The starting design is a 63-residue helical minibinder against a TrmH family RNA methyltransferase from Bacteria candidate phyla. All structures and binding effects described here are predictions, and none has been measured.

Target sequence: MKSAVLLPDIRSGWNVGSFFRTADSLGIDQIFLSGFTPKPPHKEISKTALDADIFVPWSYFNNSIECATLLKERGYSLVAMELTDDAISLEKFTFPKNACLVMGNEITGVSKEMLELCDSVVFIPMKGGKQSMNVSIAGSLGMWEMVKSVKI

Starting binder sequence: SQEEAYRAAGIDRELFRLFALQMGAVGADGYREDIISYLGLEDDPELADRFMRALREAAEELR

Predicted starting complex, target first:
């Protein structure tokens, strides 16, 4: 069973570094970076990754859609984190065995074209008044649920 | 205690540890409102403050 995360068009190296740190702590098998997402070595990534960008396997793809297509061909089920009408609450969702969590741009989210490639869409219900959550925190919750499902 | 804080906030140790990892990597102040809103603690500022103090303590221990 494999777990992965795809980070298309993430704007902030600080968020990317946080994804690396969380992935290392949870035992995520690989990170895929695509589009304009900054990649190691990178000053902002180094500040939040705390060396995890050395330990967690990662690859970069220039085109995010081509990356997602290849991952599906390699047997990954793509699970997007995005609030859509069809999204399933993360806490009620069961990740498949070879899952790749797809996060989106901090401002614009997961593109419609990317969503059409994803096998499932999940969202994080907020109990309070905020309507959105920082992508690195949302990704941490998504990775945690993914690893819980895969490690059973 | 940390356990009293996160139990009162309605989460278990594993989720509390995940938040502590996040806080250590990116800093507490940047994510306080996100975490408090996710947990639904906006209307209980005393518990929110207690939870965030426990979380900061746990984050320092994970460094």
């Amino acid at each position: 069973m494999k777990s992965a995360v795809l980070l298309p068009d993430i704007r902030s190296g600080w968020n990317v570094g946080s994804f690396f740190r969380t992935a290392d702590s949870l035992g995520i098998d690989q990170i895929f970076l695509s589009g304009f997402t900054p990649k190691p070595p990178h000053k902002e990534i180094s500040k939040t990754a705390l060396d995890a960008d050395i330990f967690v396997p990662w690859s970069y793809f220039n085109n995010s859609i081509e990356c997602a297509t290849l991952l599906k061909e390699r047997g990954y089920s793509l699970v997007a984190m995005e609030l859509t009408d069809d999204a399933i609450s993360l806490e009620k969702f069961t990740f498949p065995k070879n899952a790749c969590l797809v996060m989106g741009n901090e401002i614009t989210g997961v593109s419609k074209e990317m969503l059409e490639l994803c096998d499932s869409v999940v969202f994080i219900p907020m109990k309070g008044g905020k309507q959105s959550m920082n992508v690195s925190i949302a990704g941490s919750l998504g990775m945690w649920e993914m690893v819980k499902s895969v490690k059973i | 205690s940390q356990e009293e804080a996160y139990r009162a906030a309605g989460i278990d140790r594993e989720l509390f540890r995940l938040f502590a990892l996040q806080m250590g990597a990116v800093g507490a102040d940047g994510y306080r409102e996100d975490i408090i809103s996710y947990l639904g603690l906006e209307d209980d500022p005393e518990l929110a403050d207690r939870f965030m103090r426990a979380l900061r303590e746990a984050a320092e221990e994970l460094r």

The binder sits on the target mainly through its second and third helices. On helix 2, Glu14, Leu15, Leu18 and Phe19 cover a largely hydrophobic patch formed by the target's Leu26, Ser140, Leu141 and Trp144. Further along, binder Gln22 reaches into a cluster of hydroxyl groups, while binder Leu21, Ala25 and Val26 rest on target Ser25, Arg21 and Thr48, respectively.

On helix 3, Tyr31, Asp34, Ser37 and Tyr38 line the target loop that runs from Ile124 to Asn134, joined by Glu42 from the binder's next loop. Each candidate carries one or more swaps in the parent, the best binder up to that point.

## Candidate 1: positions 19 and 33

With tyrosine in place of Phe19 and arginine in place of Glu33, computed binding goes down sharply. In the parent, Phe19 on helix 2 lies against target Leu141, and Glu33 on helix 3 grazes target Lys130. The candidate has no reliable pose. A hydroxyl may be unwelcome beside the leucine, or arginine may repel the lysine, but the two effects cannot be separated.

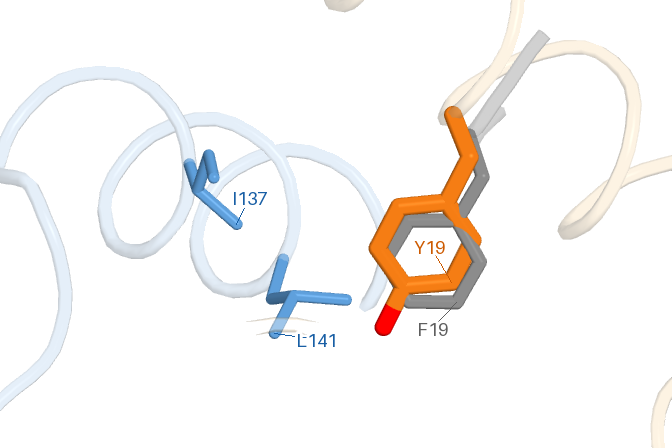
Tyrosine in place of Phe19 near target Ile137 and Leu141, with the old side chain gray, the new one orange and target residues blue. In every panel, a dashed line is a polar contact in that particular model; the description keeps to bonds found in a majority of the models.

## Candidate 2: positions 22 and 23

Threonine in place of Gln22 and alanine in place of Met23, both on helix 2, give a design that ranks better than the parent. The glutamine hydrogen-bonds to target Ser18, Thr22, Ser136 and Ser140. Threonine keeps only the Ser140 bond, along with the contact to target Ile137, and position 23 has no lasting contact before or after.

A compact residue may fit this spot more easily despite the lost bonds, though neither swap is tested alone. Both carry forward into the new parent.

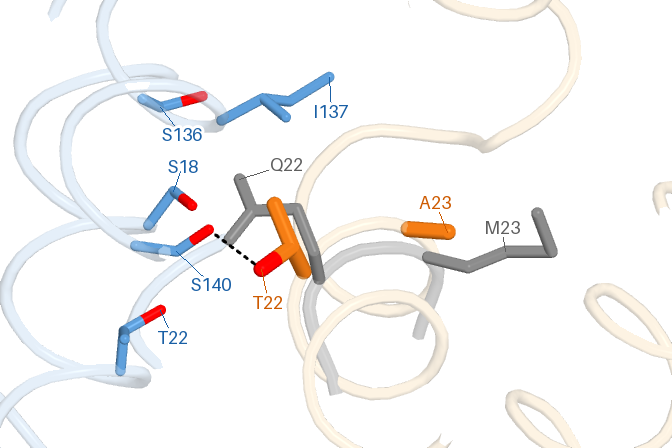
Threonine in place of Gln22 and alanine in place of Met23, with target Ser18, Thr22, Ser136, Ile137 and Ser140.

## Candidate 3: positions 21 and 40

This candidate has alanine in place of Leu21 and arginine in place of Gly40, and it scores far below the parent. Leucine on helix 2 covers target Arg21 and Ser25, which alanine hardly reaches. Arg40 in the binder's loop gains a salt bridge to target Glu91, but binder Ser37 loses its backbone-to-backbone bonds with target Lys127 and Gly128. Either the thinner packing or the disturbed pairing could outweigh the new bridge.

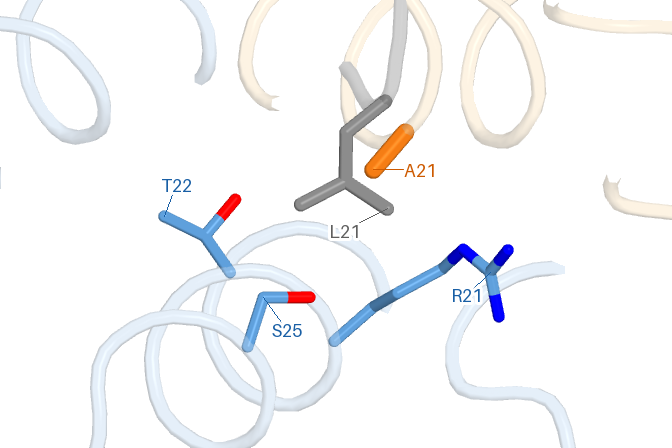
Alanine in place of Leu21, beside target Arg21, Thr22 and Ser25.

## Candidate 4: positions 37 and 38

The predicted effect of aspartate in place of Ser37 and phenylalanine in place of Tyr38 is negative. On helix 3, phenylalanine keeps the tyrosine's contacts with target Ile124, Met126, Met133 and Leu141. Aspartate preserves the backbone pairing but lacks serine's hydrogen bonds to the backbone of target Gly129 and Lys130. The tight loop probably suits a small hydroxyl better than a carboxylate, although losing the tyrosine's hydroxyl may also matter.

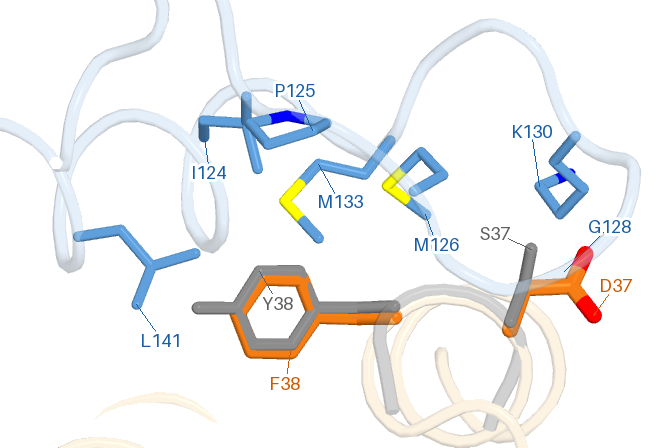
Aspartate in place of Ser37 and phenylalanine in place of Tyr38, with target Ile124, Met126, Gly128, Lys130 and Met133.

## Candidate 5: positions 21 and 37

Serine in place of Leu21, together with leucine in place of Ser37, makes the design much less likely to bind, by the model. No dependable complex emerges, so any explanation rests on the parent. Serine offers little surface to target Arg21 and Ser25, while leucine brings bulk and no hydroxyl to the backbone of target Gly129 and Lys130. Both sites plausibly suffer.

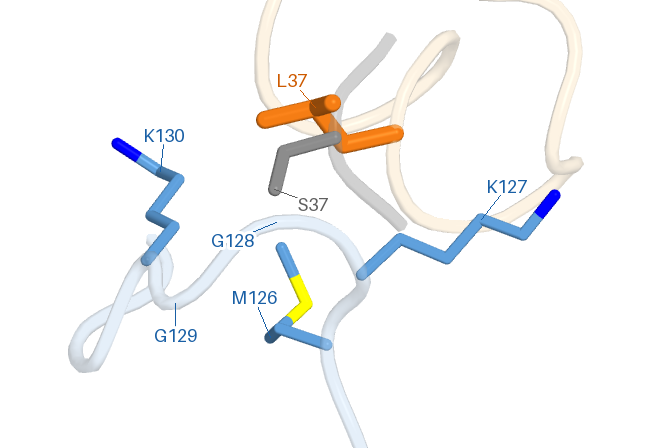
Leucine in place of Ser37, at the target loop from Met126 to Lys130.

## Candidate 6: positions 25 and 38

With proline in place of Ala25 and leucine in place of Tyr38, the candidate ranks worse. Position 25 moves from target Ser18 to target Arg21 and Thr48. Leucine still meets target Met126 and Met133 but no longer reaches Ile124 or Leu141, and binder Ser37 loses its bond to target Gly129. An underfilled pocket is one possible cause, and strain from a proline within helix 2 is another.

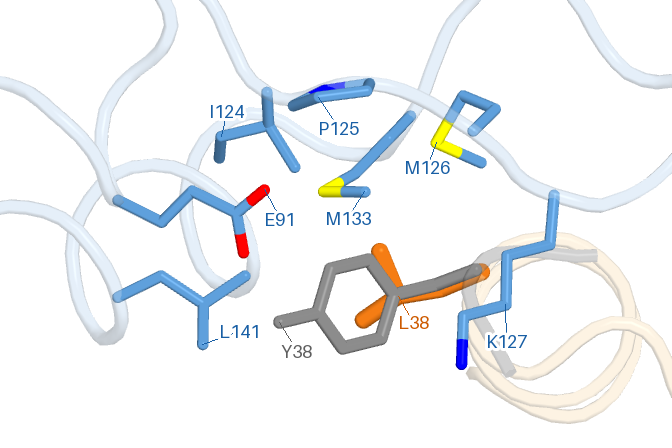
Leucine in place of Tyr38, among target Ile124, Met126, Met133 and Leu141.

## Candidate 7: positions 14 and 38

Tyrosine in place of Glu14 and asparagine in place of Tyr38 send computed binding far down. The model cannot place this binder with confidence. In the parent, Glu14 lies on target Trp144 and Tyr38 fills the hydrophobic pocket around target Met126 and Met133. A short, polar asparagine seems a poor match for that pocket, but the swap at position 14 may share the blame.

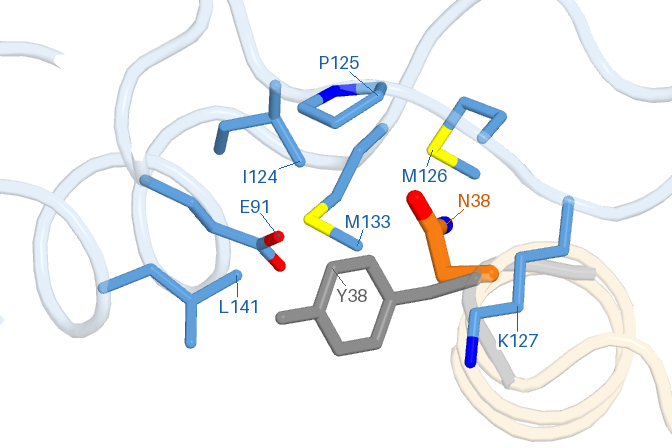
Asparagine in place of Tyr38, laid onto the parent's pose near target Ile124, Met126, Met133 and Leu141.

## Candidate 8: positions 34 and 62

A design with glutamate in place of Asp34 and glutamine in place of Leu62 ranks about the same as the parent. Glutamate keeps the contacts with target Met133 and the Asn134 backbone and adds target Ser132, while the salt bridge to target Lys130 passes to binder Glu33. On helix 4, position 62 goes from brushing target Arg21 to bonding with it through the binder's backbone. These exchanges appear to bring no net gain, and the parent stays.

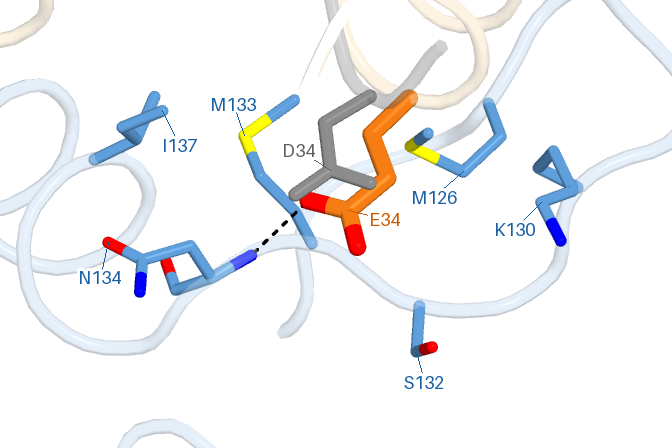
Glutamate in place of Asp34, with target Lys130, Ser132, Met133 and Asn134.

## Candidate 9: positions 21 and 62

Phenylalanine in place of Leu21 and tyrosine in place of Leu62 have a negative predicted effect. The ring at position 21 meets target Arg21 and Ser25 just as leucine does, and the backbone of binder Tyr62 gains a hydrogen bond to that arginine. The contacts do not explain the decline.

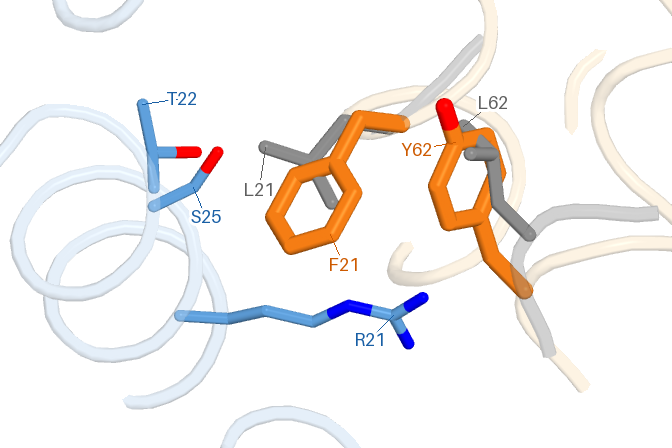
Phenylalanine in place of Leu21 and tyrosine in place of Leu62, near target Arg21, Thr22 and Ser25.

## Candidate 10: positions 18 and 21

Carrying serine in place of Leu18 and aspartate in place of Leu21, this candidate scores far below the parent and has no trustworthy pose. The parent's Leu18 nestles against target Ser140, Leu141 and Trp144, with Leu21 a turn away on target Arg21 and Ser25. Making both small and polar probably strips helix 2 of much of its hydrophobic face, a loss that a negative charge near the arginine does not appear to offset.

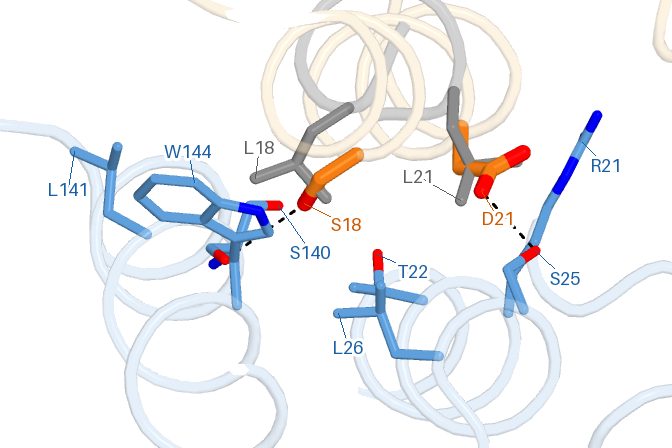
Serine in place of Leu18 and aspartate in place of Leu21, with target Arg21, Ser25, Ser140, Leu141 and Trp144.

## Candidate 11: position 38

Arginine in place of Tyr38 leaves the design less likely to bind, by the model. Arginine retains contact with target Ile124, Met126 and Met133, and adds a salt bridge to target Glu91 and a bond to the target's Pro125 backbone. However, it gives up target Leu141, and binder Ser37 loses its bond to target Gly129. New polar contacts seem a poor trade for a ring that spans the pocket.

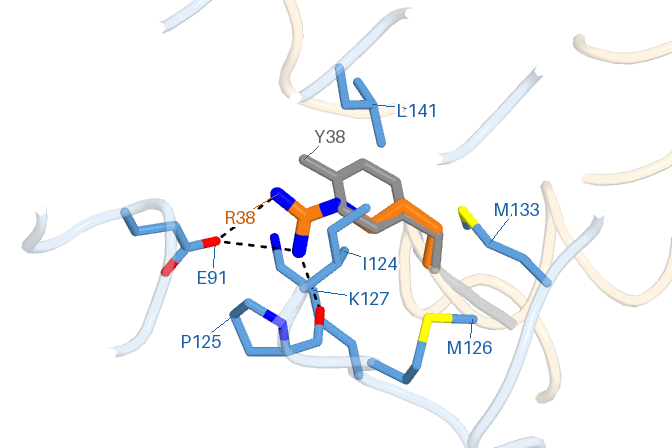
Arginine in place of Tyr38, with target Glu91, Ile124, Pro125, Met126, Met133 and Leu141.

## Candidate 12: position 42

With isoleucine in place of Glu42, computed binding goes down steeply. In the parent, this loop glutamate rests against target Gly128 and hydrogen-bonds to the backbone of target Gly129. An isoleucine side chain cannot make that bond, and its branching may also reshape the binder's loop. Both ideas remain inferences, because the candidate's placement is uncertain.

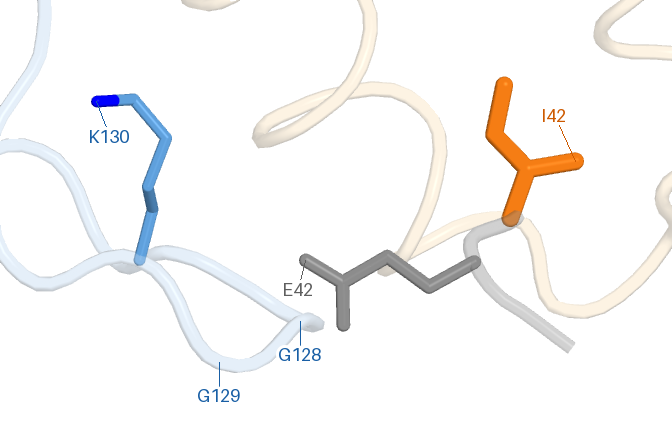
Isoleucine in place of Glu42, laid onto the parent's pose beside target Gly128, Gly129 and Lys130.

## Candidate 13: position 38

Valine in place of Tyr38 ranks far worse than the parent, and the model finds no convincing arrangement for the pair. Valine is probably too short to stretch, as tyrosine does, across target Ile124, Met126, Met133 and Leu141, and it is a weak helix former. The milder losses in candidates with phenylalanine, leucine or arginine here fit a need for reach and nonpolar bulk.

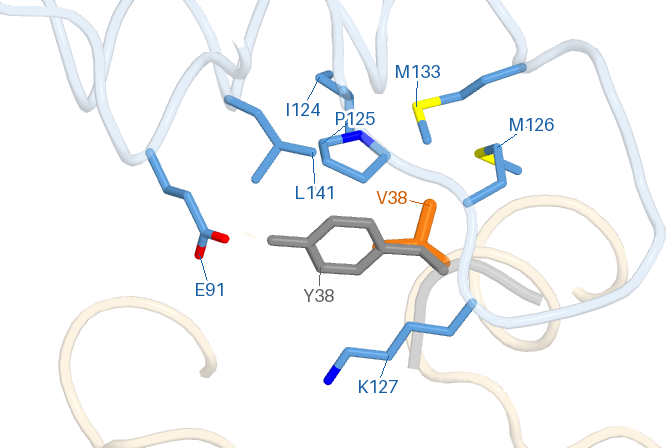
Valine in place of Tyr38, among target Ile124, Met126, Met133 and Leu141.

## Candidate 14: position 19

The predicted effect of valine in place of Phe19 is negative. In this parent, the ring only skims target Ile137 and Leu141, and valine keeps just a faint touch on the latter. Binder Leu18 also loses target Leu141, while binder Thr22 picks up target Ser136. The phenylalanine may help seat helix 2 more than its light contacts suggest.

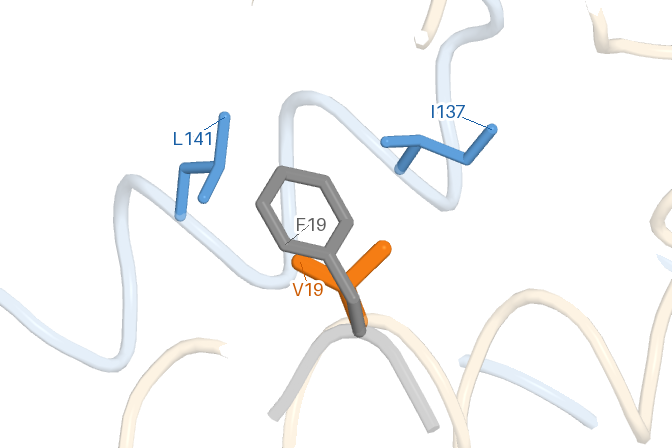
Valine in place of Phe19, near target Ile137 and Leu141.

## Candidate 15: positions 15 and 34

With isoleucine in place of Leu15 and glutamate in place of Asp34, computed binding goes up. Position 15 on helix 2 shifts from target Trp144 to Leu141. Glutamate lies along target Lys130, Ser132 and Met133 and keeps the bond to the Asn134 backbone, without aspartate's salt bridge. Binder Ser37 gains a bond to target Gly128, while binder Leu18 and Thr22 lose target Leu141 and Ser140, respectively.

Candidate 8 includes the same glutamate and shows no change, which hints that isoleucine's packing helps, but neither swap is isolated. Both pass into the new parent.

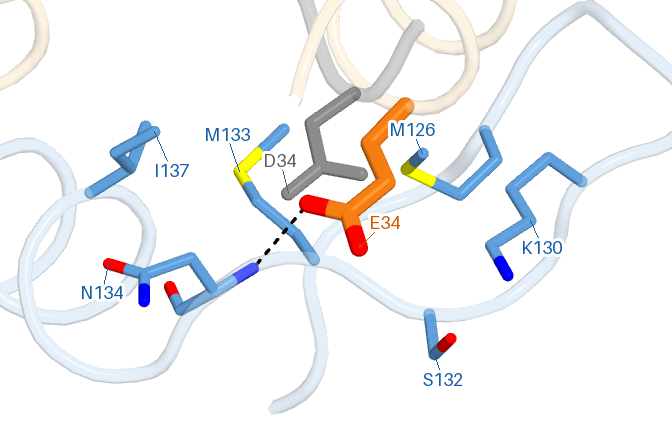
Glutamate in place of Asp34, alongside target Lys130, Ser132, Met133 and Asn134.

## Candidate 16: position 14

Methionine in place of Glu14 scores above the parent. Both side chains lie against target Trp144 from helix 2, and no other contact changes. A flexible, uncharged, sulfur-containing chain probably suits the indole ring better than a carboxylate that prefers water. This candidate becomes the parent.

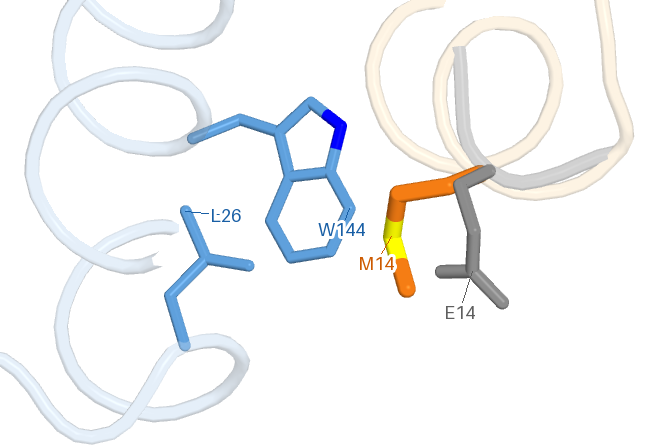
Methionine in place of Glu14, with target Leu26 and Trp144.

## Candidate 17: position 18

Histidine in place of Leu18 makes the design far less likely to bind, by the model, and leaves its pose unresolved. The parent's leucine sits among target Leu26, Ser140 and Trp144, in the middle of the hydrophobic patch. Burying a polar ring there is probably costly, in keeping with the poor showing of candidate 10, which includes serine at this position.

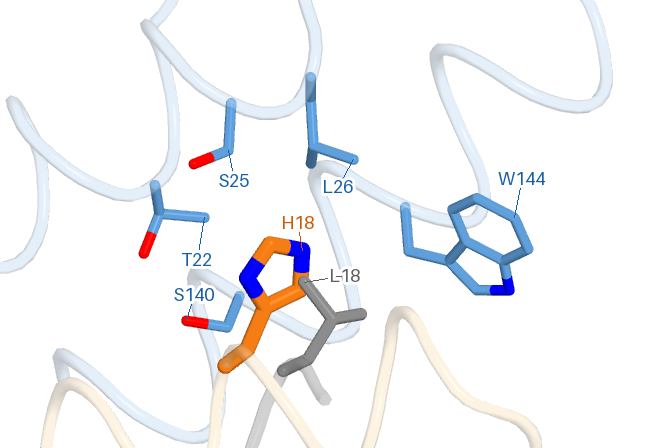
Histidine in place of Leu18, near target Leu26, Ser140 and Trp144.

## Candidate 18: positions 15 and 40

Leucine in place of Ile15, paired with glutamate in place of Gly40, ranks much worse. Leucine returns from target Leu141 to Trp144, and glutamate finds no stable partner where glycine grazes target Lys127. Binder Glu34 loses target Lys130 and Asn134, and binder Leu18 loses target Ser140, despite gains elsewhere. Earlier parents tolerate leucine at position 15, so suspicion falls on removing the flexible loop glycine, though that swap is never tested alone.

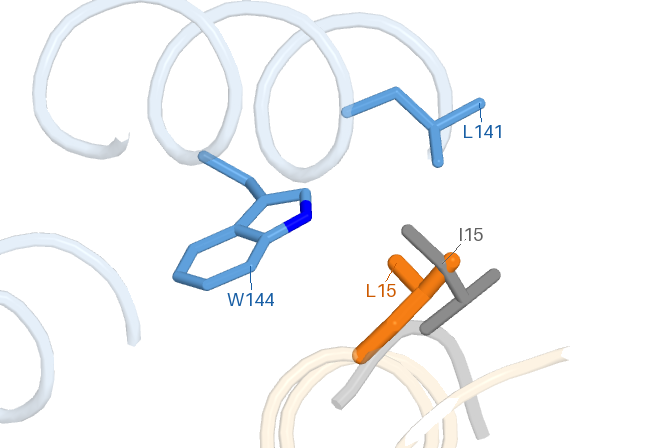
Leucine in place of Ile15, with target Leu141 and Trp144.

## The resulting design

Candidate 16 is the best overall. It ranks far better than the starting design, and its interface is predicted with confidence. It carries methionine in place of Glu14, isoleucine in place of Leu15, threonine in place of Gln22, alanine in place of Met23 and glutamate in place of Asp34.

Final binder sequence: SQEEAYRAAGIDRMIFRLFALTAGAVGADGYREEIISYLGLEDDPELADRFMRALREAAEELR

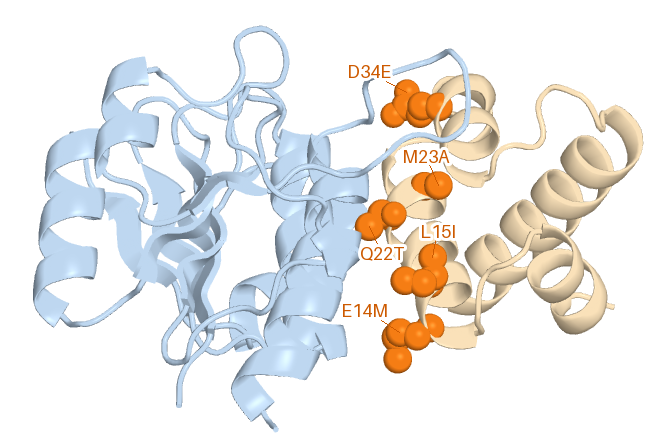
The whole final complex, with the target pale blue, the binder pale orange and side chains that differ from the start as orange spheres.

## What this target wants from a binder

On helix 2, the predictions favor a nonpolar face: methionine at 14 against target Trp144, isoleucine at 15 against Leu141, leucine at 18 between Leu26 and Trp144, phenylalanine at 19 by Ile137, and leucine at 21 along Arg21. A compact threonine at 22, tested together with alanine at 23, is preferred to glutamine despite making fewer hydrogen bonds.

Along the target loop, they favor tyrosine at binder position 38 to fill the pocket of Ile124, Met126, Met133 and Leu141. Around it, the preferred residues are polar ones that bond to the target's backbone: serine at 37, glutamate at 42 and an acidic side chain at 34. Binder Tyr31 rests on target Asn134 and Ile137 in both the starting and final designs, but no swap tests it.

The predictions argue against polar residues at binder position 18, short side chains at 19 or 38, and isoleucine at 42. Replacing Leu21, Ser37 or Gly40 also looks risky, although that evidence comes only from paired swaps. Neither candidate that gains a salt bridge to target Glu91 improves computed binding, so preserving the hydrophobic fit and the bonds to the loop backbone appears to come first.